Client: The target is the Arm DNA-binding domain-containing protein from Ruegeria: MFKLAKRAVEGLSIEAKEYLVWDRDMRGFGLRLYPSNKKTYPVQYRAGRRTRRITIGQHGVLTVEEARTQAKQPLGDVARVGPFR

The starting binder is a nanobody, numbered sequentially along its chain: QVQLQESGGGLVQAGESLRLSCAASGGTFSIKVMGWFRQAPGKEREFVASIRWSDGQTYAMDFVKGRFTISRDNSKNTLYLQMNSLKPEDTAVYYCAASRNKFWSEDADLYDYWGQGTQVTVSS

Predicted complex (target, then binder):
Amino acid sequence: MFKLAKRAVEGLSIEAKEYLVWDRDMRGFGLRLYPSNKKTYPVQYRAGRRTRRITIGQHGVLTVEEARTQAKQPLGDVARVGPFR
Amino acid sequence: QVQLQESGGGLVQAGESLRLSCAASGGTFSIKVMGWFRQAPGKEREFVASIRWSDGQTYAMDFVKGRFTISRDNSKNTLYLQMNSLKPEDTAVYYCAASRNKFWSEDADLYDYWGQGTQVTVSS
């Protein structure tokens, strides 16, 4: 894990399969890279026994900091509802 | 209460095209994202593509890129799926789904409203 900042996001290499990297500072916030070079910002959290994932937006439409700011809402809502396991 | 009604399914030959429609009615002001899932016999329901209603931005699985195009008509509260170059493996029941959440998801459990489905059958 490492700090997701503009330089880090733009420096990640494309691989043959899609992959995820997770932000060091905001648990559950990450970056999903596709072989097409598409990059999206997922938020992943637990709801009861299930792991849920939503997409905040695409890099290029949002900056990483805009995506991080938006990610605070769903991650904050999960914390209010209950602890994940 | 929001209601979703799919149409446009049918039997086609491989290589042909179909356009699916999904009309939304009842309380539609709460809908933020609409999308398509599909379920082949004996398989789990699979996300295909979705569109955010406010700005038309799309999120789609890579396996349908270049062949399927999702679109909308705001004036009719209607979602479309244009399916080109159909293959037998595209055979499935196609479901329209809608969410009150402004963020996209591949997880069917995060969609609040569902249609009854329309059958698409692609023969070789």

Consultant: All structures and binding outcomes discussed here are computed, not measured.

Client: The first variant changes the binder's Phe103 to Trp and Leu110 to Tyr, both in CDR3. Phe103 rests against the target's Ile54, Thr55, Ile56 and Pro74, and Leu110 against its Arg52. What do you predict for complex formation?

Consultant: It is predicted to be about unaffected, so the starting design remains our reference. Trp103 trades the target's Thr55 for Gln70, and Tyr110 lies against its Ile54. The larger side chains seem to fit without adding much.

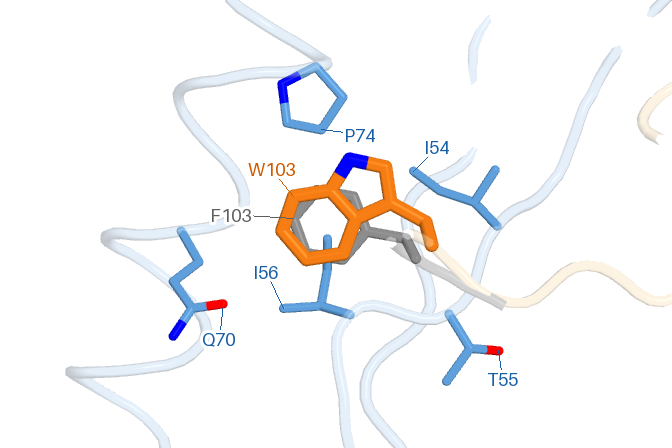
Phe103 to Trp is shown with the old side chain gray, the new one orange, and target Ile54, Thr55, Ile56, Gln70 and Pro74 blue. Each close-up shows one of several predicted models, with close polar atoms joined by dashes; the text goes by what most predictions agree on, which may be fewer bonds.

Client: In CDR3, Asp109 forms salt bridges with the target's Arg50 and Arg52, and Leu110 touches Arg52. Does Asp109 to Trp with Leu110 to Tyr improve binding, or is it a liability?

Consultant: It improves predicted binding and becomes the reference. The pose shifts: Trp109 lies against the target's Arg52 and Ile54, Tyr110 against its Ile54 and Phe84. The binder's Asn101 also reaches Phe84, while its Asp107 loses a salt bridge to Arg52. Covering this largely hydrophobic patch with rings probably outweighs the lost charge pairs.

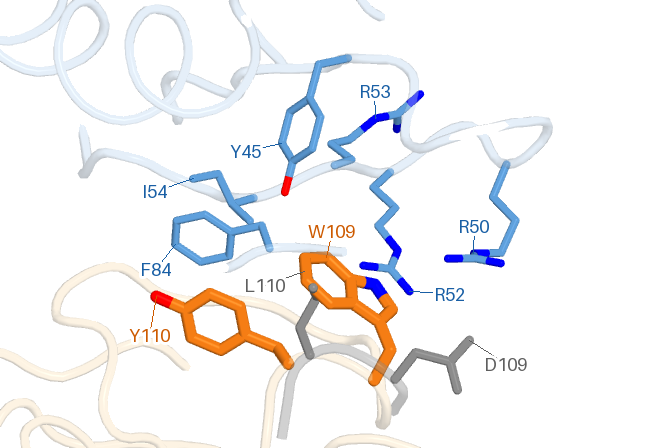
Asp109 to Trp and Leu110 to Tyr appear with target Arg50, Arg52, Ile54 and Phe84.

Client: Tyr59 in CDR2 hydrogen-bonds to the target's Tyr34 and touches its Thr55, while the binder's Tyr110 covers Ile54 and Phe84. True or false: Tyr59 to Phe with Tyr110 to Arg weakens binding.

Consultant: True, predicted binding is far weaker, and no reliable pose emerges. Arginine may suit that hydrophobic patch poorly, but this pair alone cannot separate the mutations.

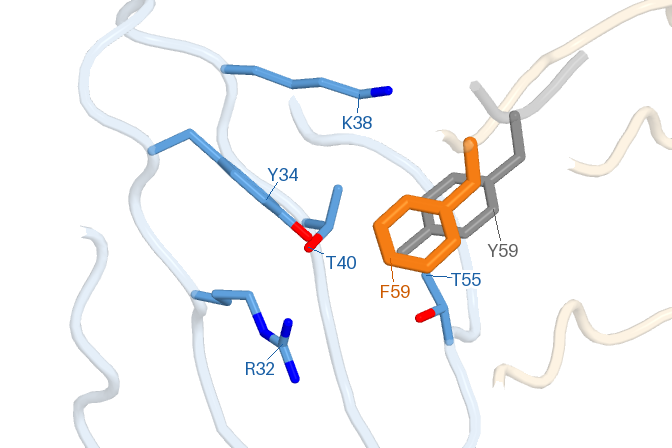
Tyr59 to Phe is shown beside target Arg32, Tyr34 and Thr55.

Client: If we swap in Tyr59 to Ile and Tyr110 to Arg at those same contacts, does the binder hold on differently?

Consultant: Yes, it is predicted to hold on far worse, with no dependable placement. Arg110 is common to both failures, which makes it the leading suspect.

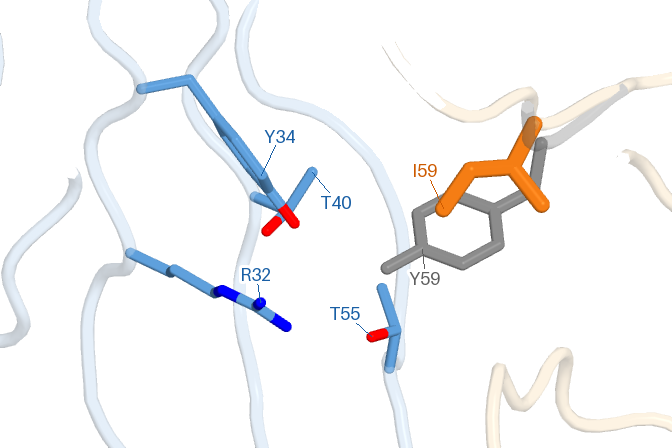
Tyr59 to Ile is laid onto the reference pose near target Tyr34 and Thr55.

Client: In CDR3, Trp104 makes a backbone-to-backbone hydrogen bond with the target's Thr55 and touches Thr55, Ile56 and Gly57. Trp109 meets target Arg52 and Ile54. Predict the outcome of Trp104 to Phe with Trp109 to Glu.

Consultant: Complex formation is predicted to be strongly disfavoured, leaving no trustworthy contacts. Losing the ring at 109 may matter, though the starting design manages with an acidic residue there.

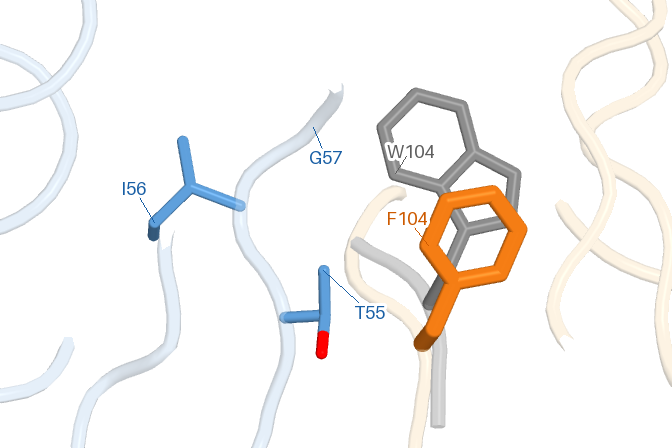
Trp104 to Phe appears against target Thr55, Ile56 and Gly57.

Client: Now pair Tyr59 to Phe with Trp104 to Phe. Both old residues touch the target's Thr55, and Tyr59 bonds to its Tyr34. Improvement or liability?

Consultant: A predicted improvement, and the new reference. Phe59 gives up the hydrogen bond but stays on Thr55. Phe104 keeps the backbone bond and packing there, while leaving target Ile56 and Gly57. Plain phenyl rings apparently suffice, though neither earns separate credit. This also points to Arg110 and Glu109 as the earlier problems.

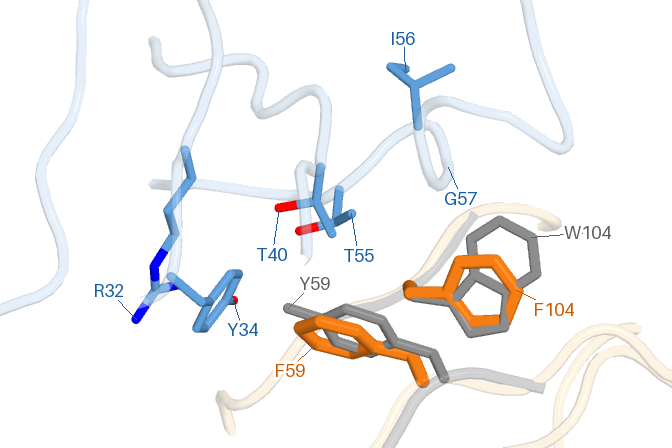
Trp104 to Phe and Tyr59 to Phe appear with target Tyr34, Thr55, Ile56 and Gly57.

Client: In CDR3, Arg100 sits near the target's like-charged Arg85, and Glu106 forms a salt bridge with its Arg32. True or false: Arg100 to Lys with Glu106 to Asp weakens binding.

Consultant: True, it is modelled as far weaker. Neither new residue keeps a stable contact, and the binder's Trp109 comes off target Ile54. Both charges are conserved, so geometry probably matters: aspartate may be too short to reach Arg32.

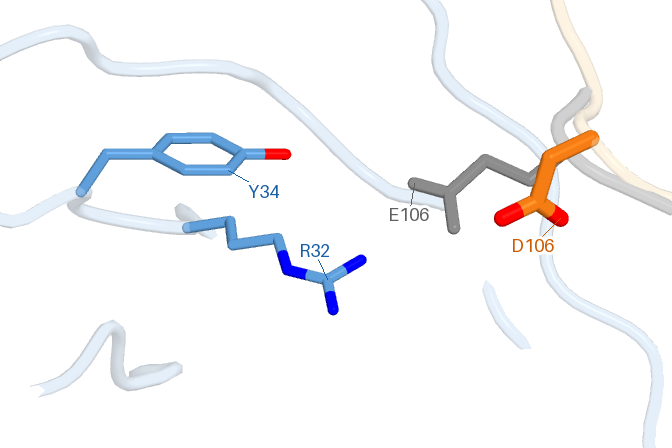
Glu106 to Asp is shown beside target Arg32 and Tyr34.

Client: The binder's Phe104 sits on target Thr55, and its Tyr110 on target Ile54. With Phe104 to Tyr and Tyr110 to Ile, does it hold on differently?

Consultant: Yes, its predicted hold is much poorer, and it finds no convincing pose. The added hydroxyl at 104 or the missing ring at 110 could be responsible.

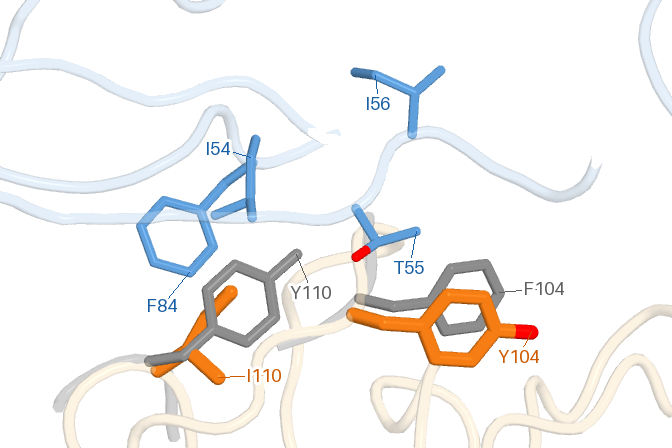
Phe104 to Tyr and Tyr110 to Ile appear with target Ile54, Thr55, Ile56 and Phe84.

Client: The binder's Phe103 nestles among target Ile54, Ile56, Pro74 and Phe84, and its Trp109 covers Arg52 and Ile54. What do you predict for Phe103 to Lys with Trp109 to Tyr?

Consultant: Complex formation is predicted to be heavily disfavoured, with no clear binding mode. Burying lysine's charge among nonpolar side chains is probably costly, and the smaller ring at 109 may contribute.

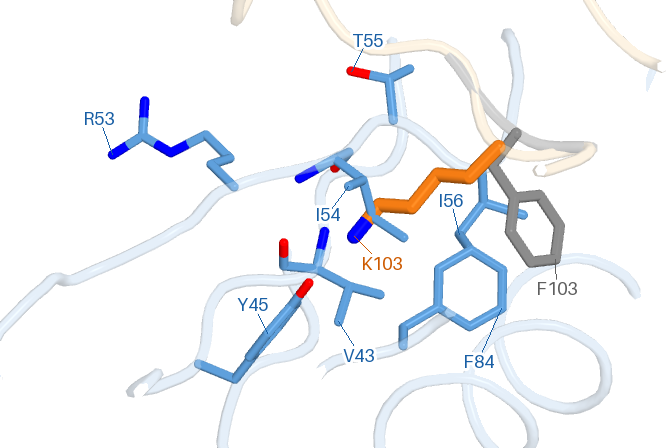
Phe103 to Lys is laid onto the reference pose near target Ile54, Ile56 and Phe84.

Client: Asn101 in CDR3 touches the target's Phe84 and bonds to its Arg85 backbone, while Phe104 pairs with target Thr55. Does Asn101 to Leu with Phe104 to Lys help, or is it a liability?

Consultant: It is a large predicted liability, and the binder cannot be placed reliably. Leucine's side chain cannot hydrogen-bond and lysine offers no flat face, so either may be at fault.

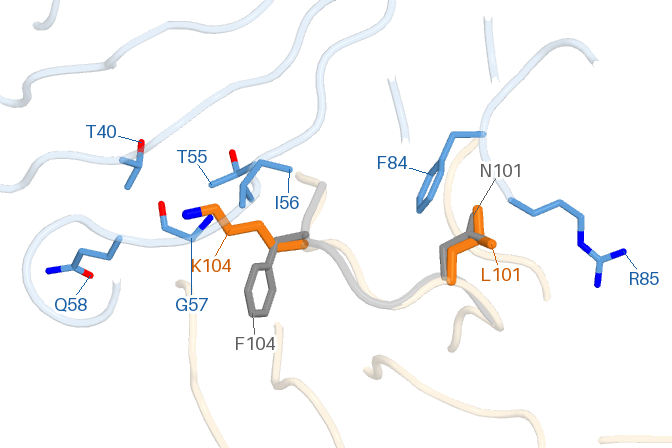
Phe104 to Lys and Asn101 to Leu are laid onto the reference pose near target Thr55, Phe84 and Arg85.

Client: Lys102 in CDR3 hydrogen-bonds to the target's Gln73. True or false: Lys102 to Tyr makes a weaker binder.

Consultant: False, it is predicted to bind more strongly and becomes the reference. Tyr102 itself has no lasting target contact. Elsewhere, the binder's Asp112 gains a salt bridge with target Arg85, and its Asn101 leaves Phe84. The benefit looks indirect, perhaps from a reshaped loop or less positive charge near an arginine-rich surface.

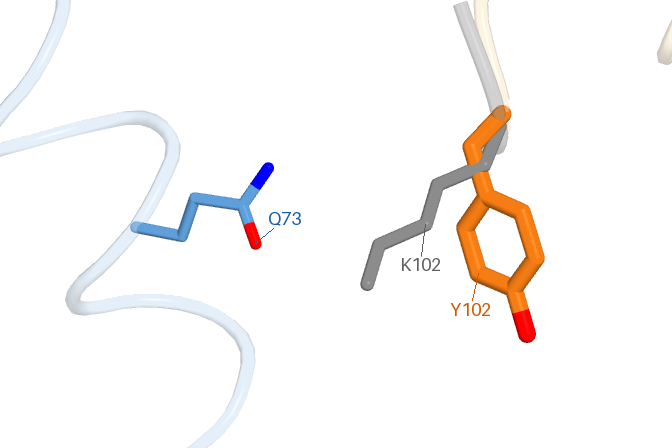
Lys102 to Tyr is shown with target Gln73.

Client: In CDR3, Asp107 only grazes the target's Arg53, and Tyr110 rests on its Ile54. If we swap in Asp107 to Tyr and Tyr110 to Trp, does the hold change?

Consultant: Yes, the computed hold is far weaker, with no settled pose. Two bulkier residues may crowd the loop, and a negative charge near the target's arginines is lost too.

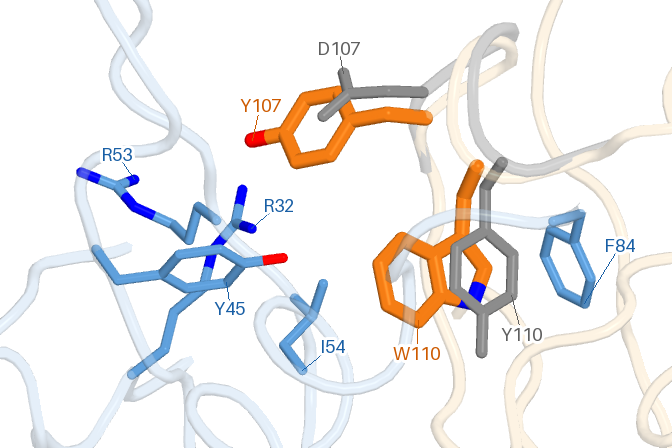
Tyr110 to Trp and Asp107 to Tyr appear with target Arg53, Ile54 and Phe84.

Client: Predict the outcome of Phe104 to Leu alone. Phe104 has both packing and a backbone bond with the target's Thr55.

Consultant: Complex formation is predicted to be strongly disfavoured, and no credible pose remains. Leucine is hydrophobic and has the same backbone groups, so those seem insufficient. A flat ring, as in Phe or Trp, may hold the backbone in position to pair.

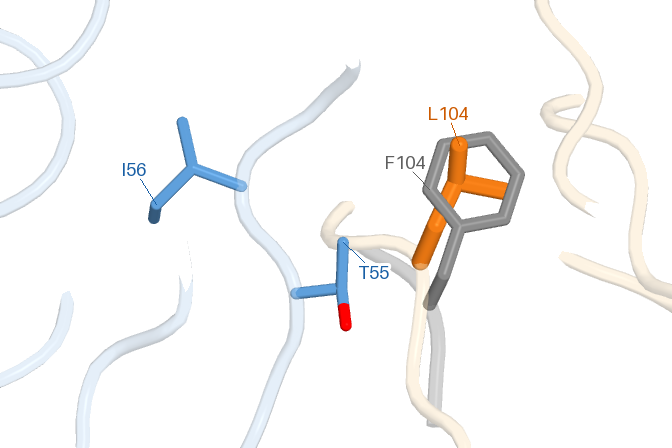
Phe104 to Leu is shown against target Thr55 and Ile56.

Client: The binder's Phe59 touches target Thr40 and Thr55, and its Tyr110 touches Ile54. Is Phe59 to Tyr with Tyr110 to Ala an improvement or a liability?

Consultant: A severe liability in the predictions, with the placement left uncertain. Earlier references tolerate Tyr59, so the likelier cause is alanine leaving Ile54 uncovered.

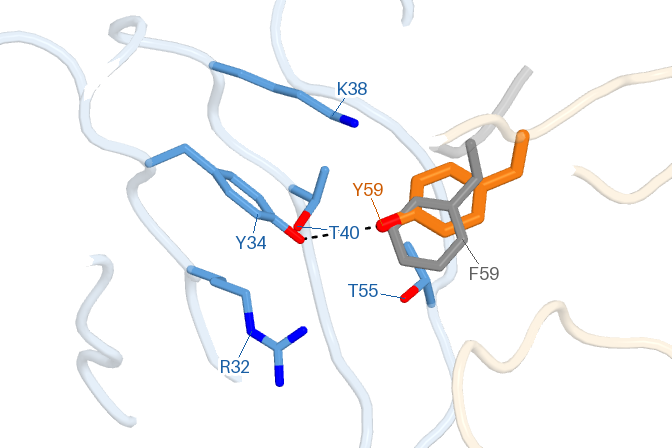
Phe59 to Tyr appears beside target Tyr34, Thr40 and Thr55.

Client: Ser105 in CDR3 makes only glancing contact with the target's Arg53. True or false: Ser105 to Thr weakens binding.

Consultant: True, expected binding is far weaker, without a reliable pose. So slight a contact does not explain this. Threonine's extra methyl may crowd the site or alter the loop's shape.

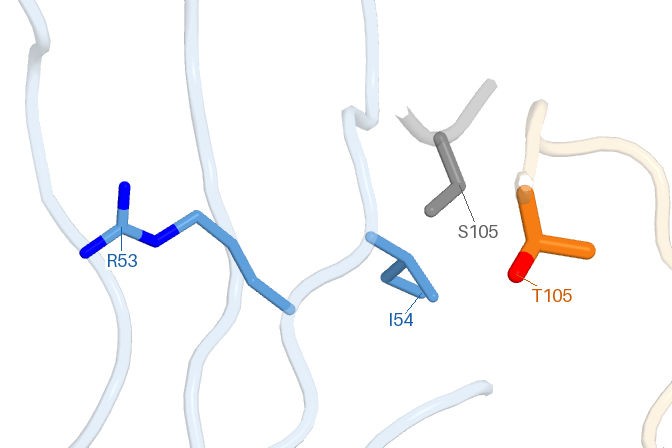
Ser105 to Thr is shown beside target Arg53 and Ile54.

Client: The binder's Asp107 brushes target Arg53, and its Tyr110 leans on Ile54. With Asp107 to Asn and Tyr110 to Val, does it hold on differently?

Consultant: Yes, it is predicted to lose much of its hold, and no well-defined complex results. Valine may be too short to replace the ring, although removing the charge at 107 could also hurt.

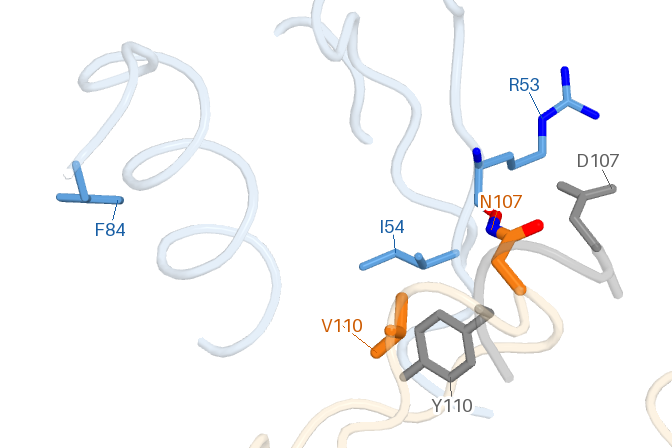
Asp107 to Asn and Tyr110 to Val appear with target Arg53, Ile54 and Phe84.

Client: What do you predict for Phe59 to Leu with Asp107 to Thr? Phe59 lies over the target's Thr40 and Thr55, and Asp107 skims its Arg53.

Consultant: Complex formation is predicted to be greatly disfavoured. Leu59 keeps only Thr55, and Thr107 has no persistent contact. The binder's Glu106 gains a hydrogen bond to target Tyr34, and its Arg100 is no longer close to Arg85. Those apparent gains may be outweighed by poorer packing at 59 or the lost charge at 107.

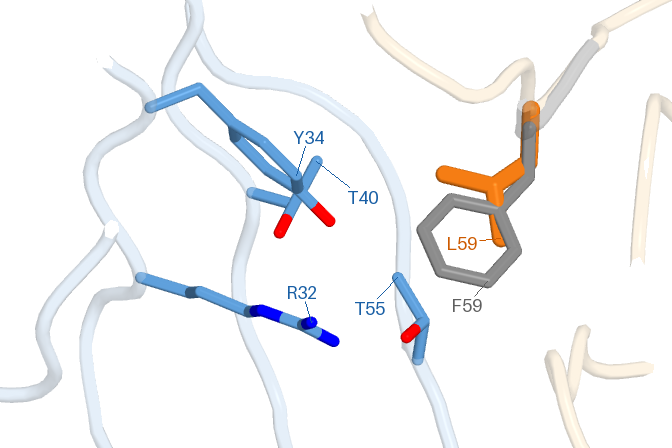
Phe59 to Leu is shown with target Tyr34, Thr40 and Thr55.

Client: The binder's Asn101 rests against target Arg85, and its Ser105 just reaches Arg53. Does Asn101 to Asp with Ser105 to Arg improve binding, or is it a liability?

Consultant: It is a major predicted liability, with no dependable pose. Since even threonine fares badly at 105, a long positive side chain near the target's arginines is the likelier cause, though Asp101 is not cleared.

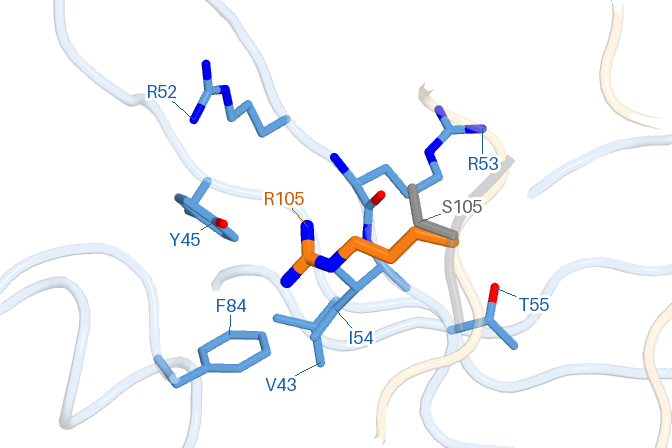
Ser105 to Arg is laid onto the reference pose near target Arg52, Arg53 and Ile54.

Client: The binder's Phe104 pairs with target Thr55, and its Tyr110 covers Ile54. True or false: Phe104 to Asn with Tyr110 to Asp weakens binding.

Consultant: True, predicted binding is far weaker, and no arrangement is convincing. Replacing both rings with small polar groups probably strips away packing along the target's strand.

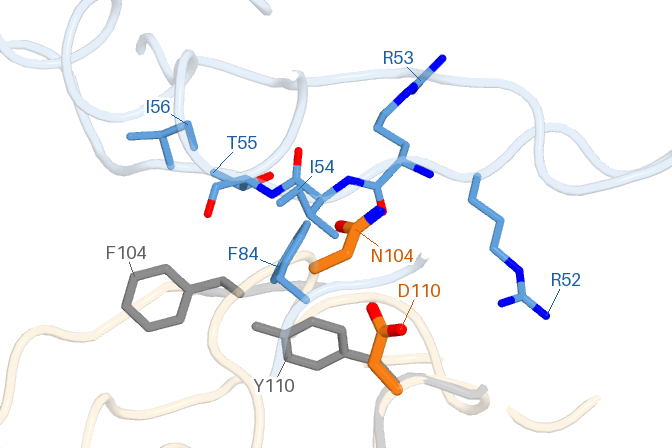
Phe104 to Asn and Tyr110 to Asp appear with target Ile54, Thr55 and Phe84.

Client: Which design comes out best overall?

Consultant: The one carrying Tyr59 to Phe, Lys102 to Tyr, Trp104 to Phe, Asp109 to Trp and Leu110 to Tyr. It is predicted to bind far better than the start, with moderate confidence in the modelled interface. Its sequence is: QVQLQESGGGLVQAGESLRLSCAASGGTFSIKVMGWFRQAPGKEREFVASIRWSDGQTFAMDFVKGRFTISRDNSKNTLYLQMNSLKPEDTAVYYCAASRNYFFSEDAWYYDYWGQGTQVTVSS

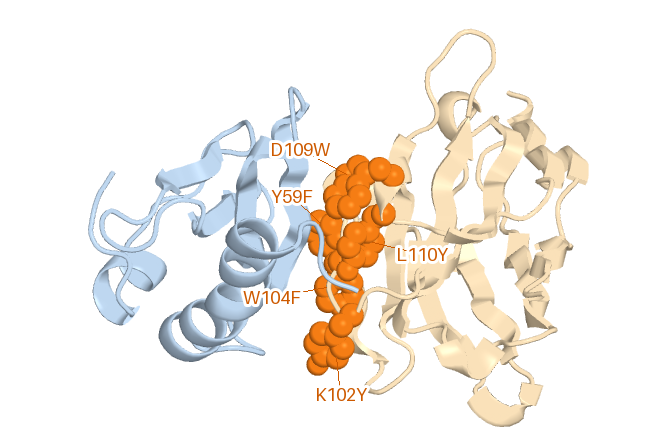
The whole final complex shows the target in pale blue, the binder in pale orange, and side chains that differ from the start as orange spheres.

Client: So what does this target want from a binder?

Consultant: The predictions favour aromatic packing around the target's strand from Arg52 to Ile56. The binder's Phe103, Trp109 and Tyr110 gather on Ile54, with Phe103 also reaching target Ile56, Gln70, Pro74 and Phe84. The binder's Phe59 and Phe104 rest on Thr55, where Phe104 adds a backbone hydrogen bond. Around this core, they favour acidic partners for the target's arginines, Glu106 for Arg32 and Asp112 for Arg85, along with tyrosine over lysine at binder position 102 and a small serine at 105.

The clearest things to avoid in the binder are leucine at 104 and threonine at 105, each predicted to be very damaging alone. Paired mutations argue, less directly, against positive charge at 103, 104 or 110, shortening Glu106, replacing Asp107, and giving up the rings at 59, 109 or 110. Even swapping one ring for another needs care, since the variants with Tyr104, Tyr109 or Trp110, each alongside a second mutation, are all predicted to bind far worse.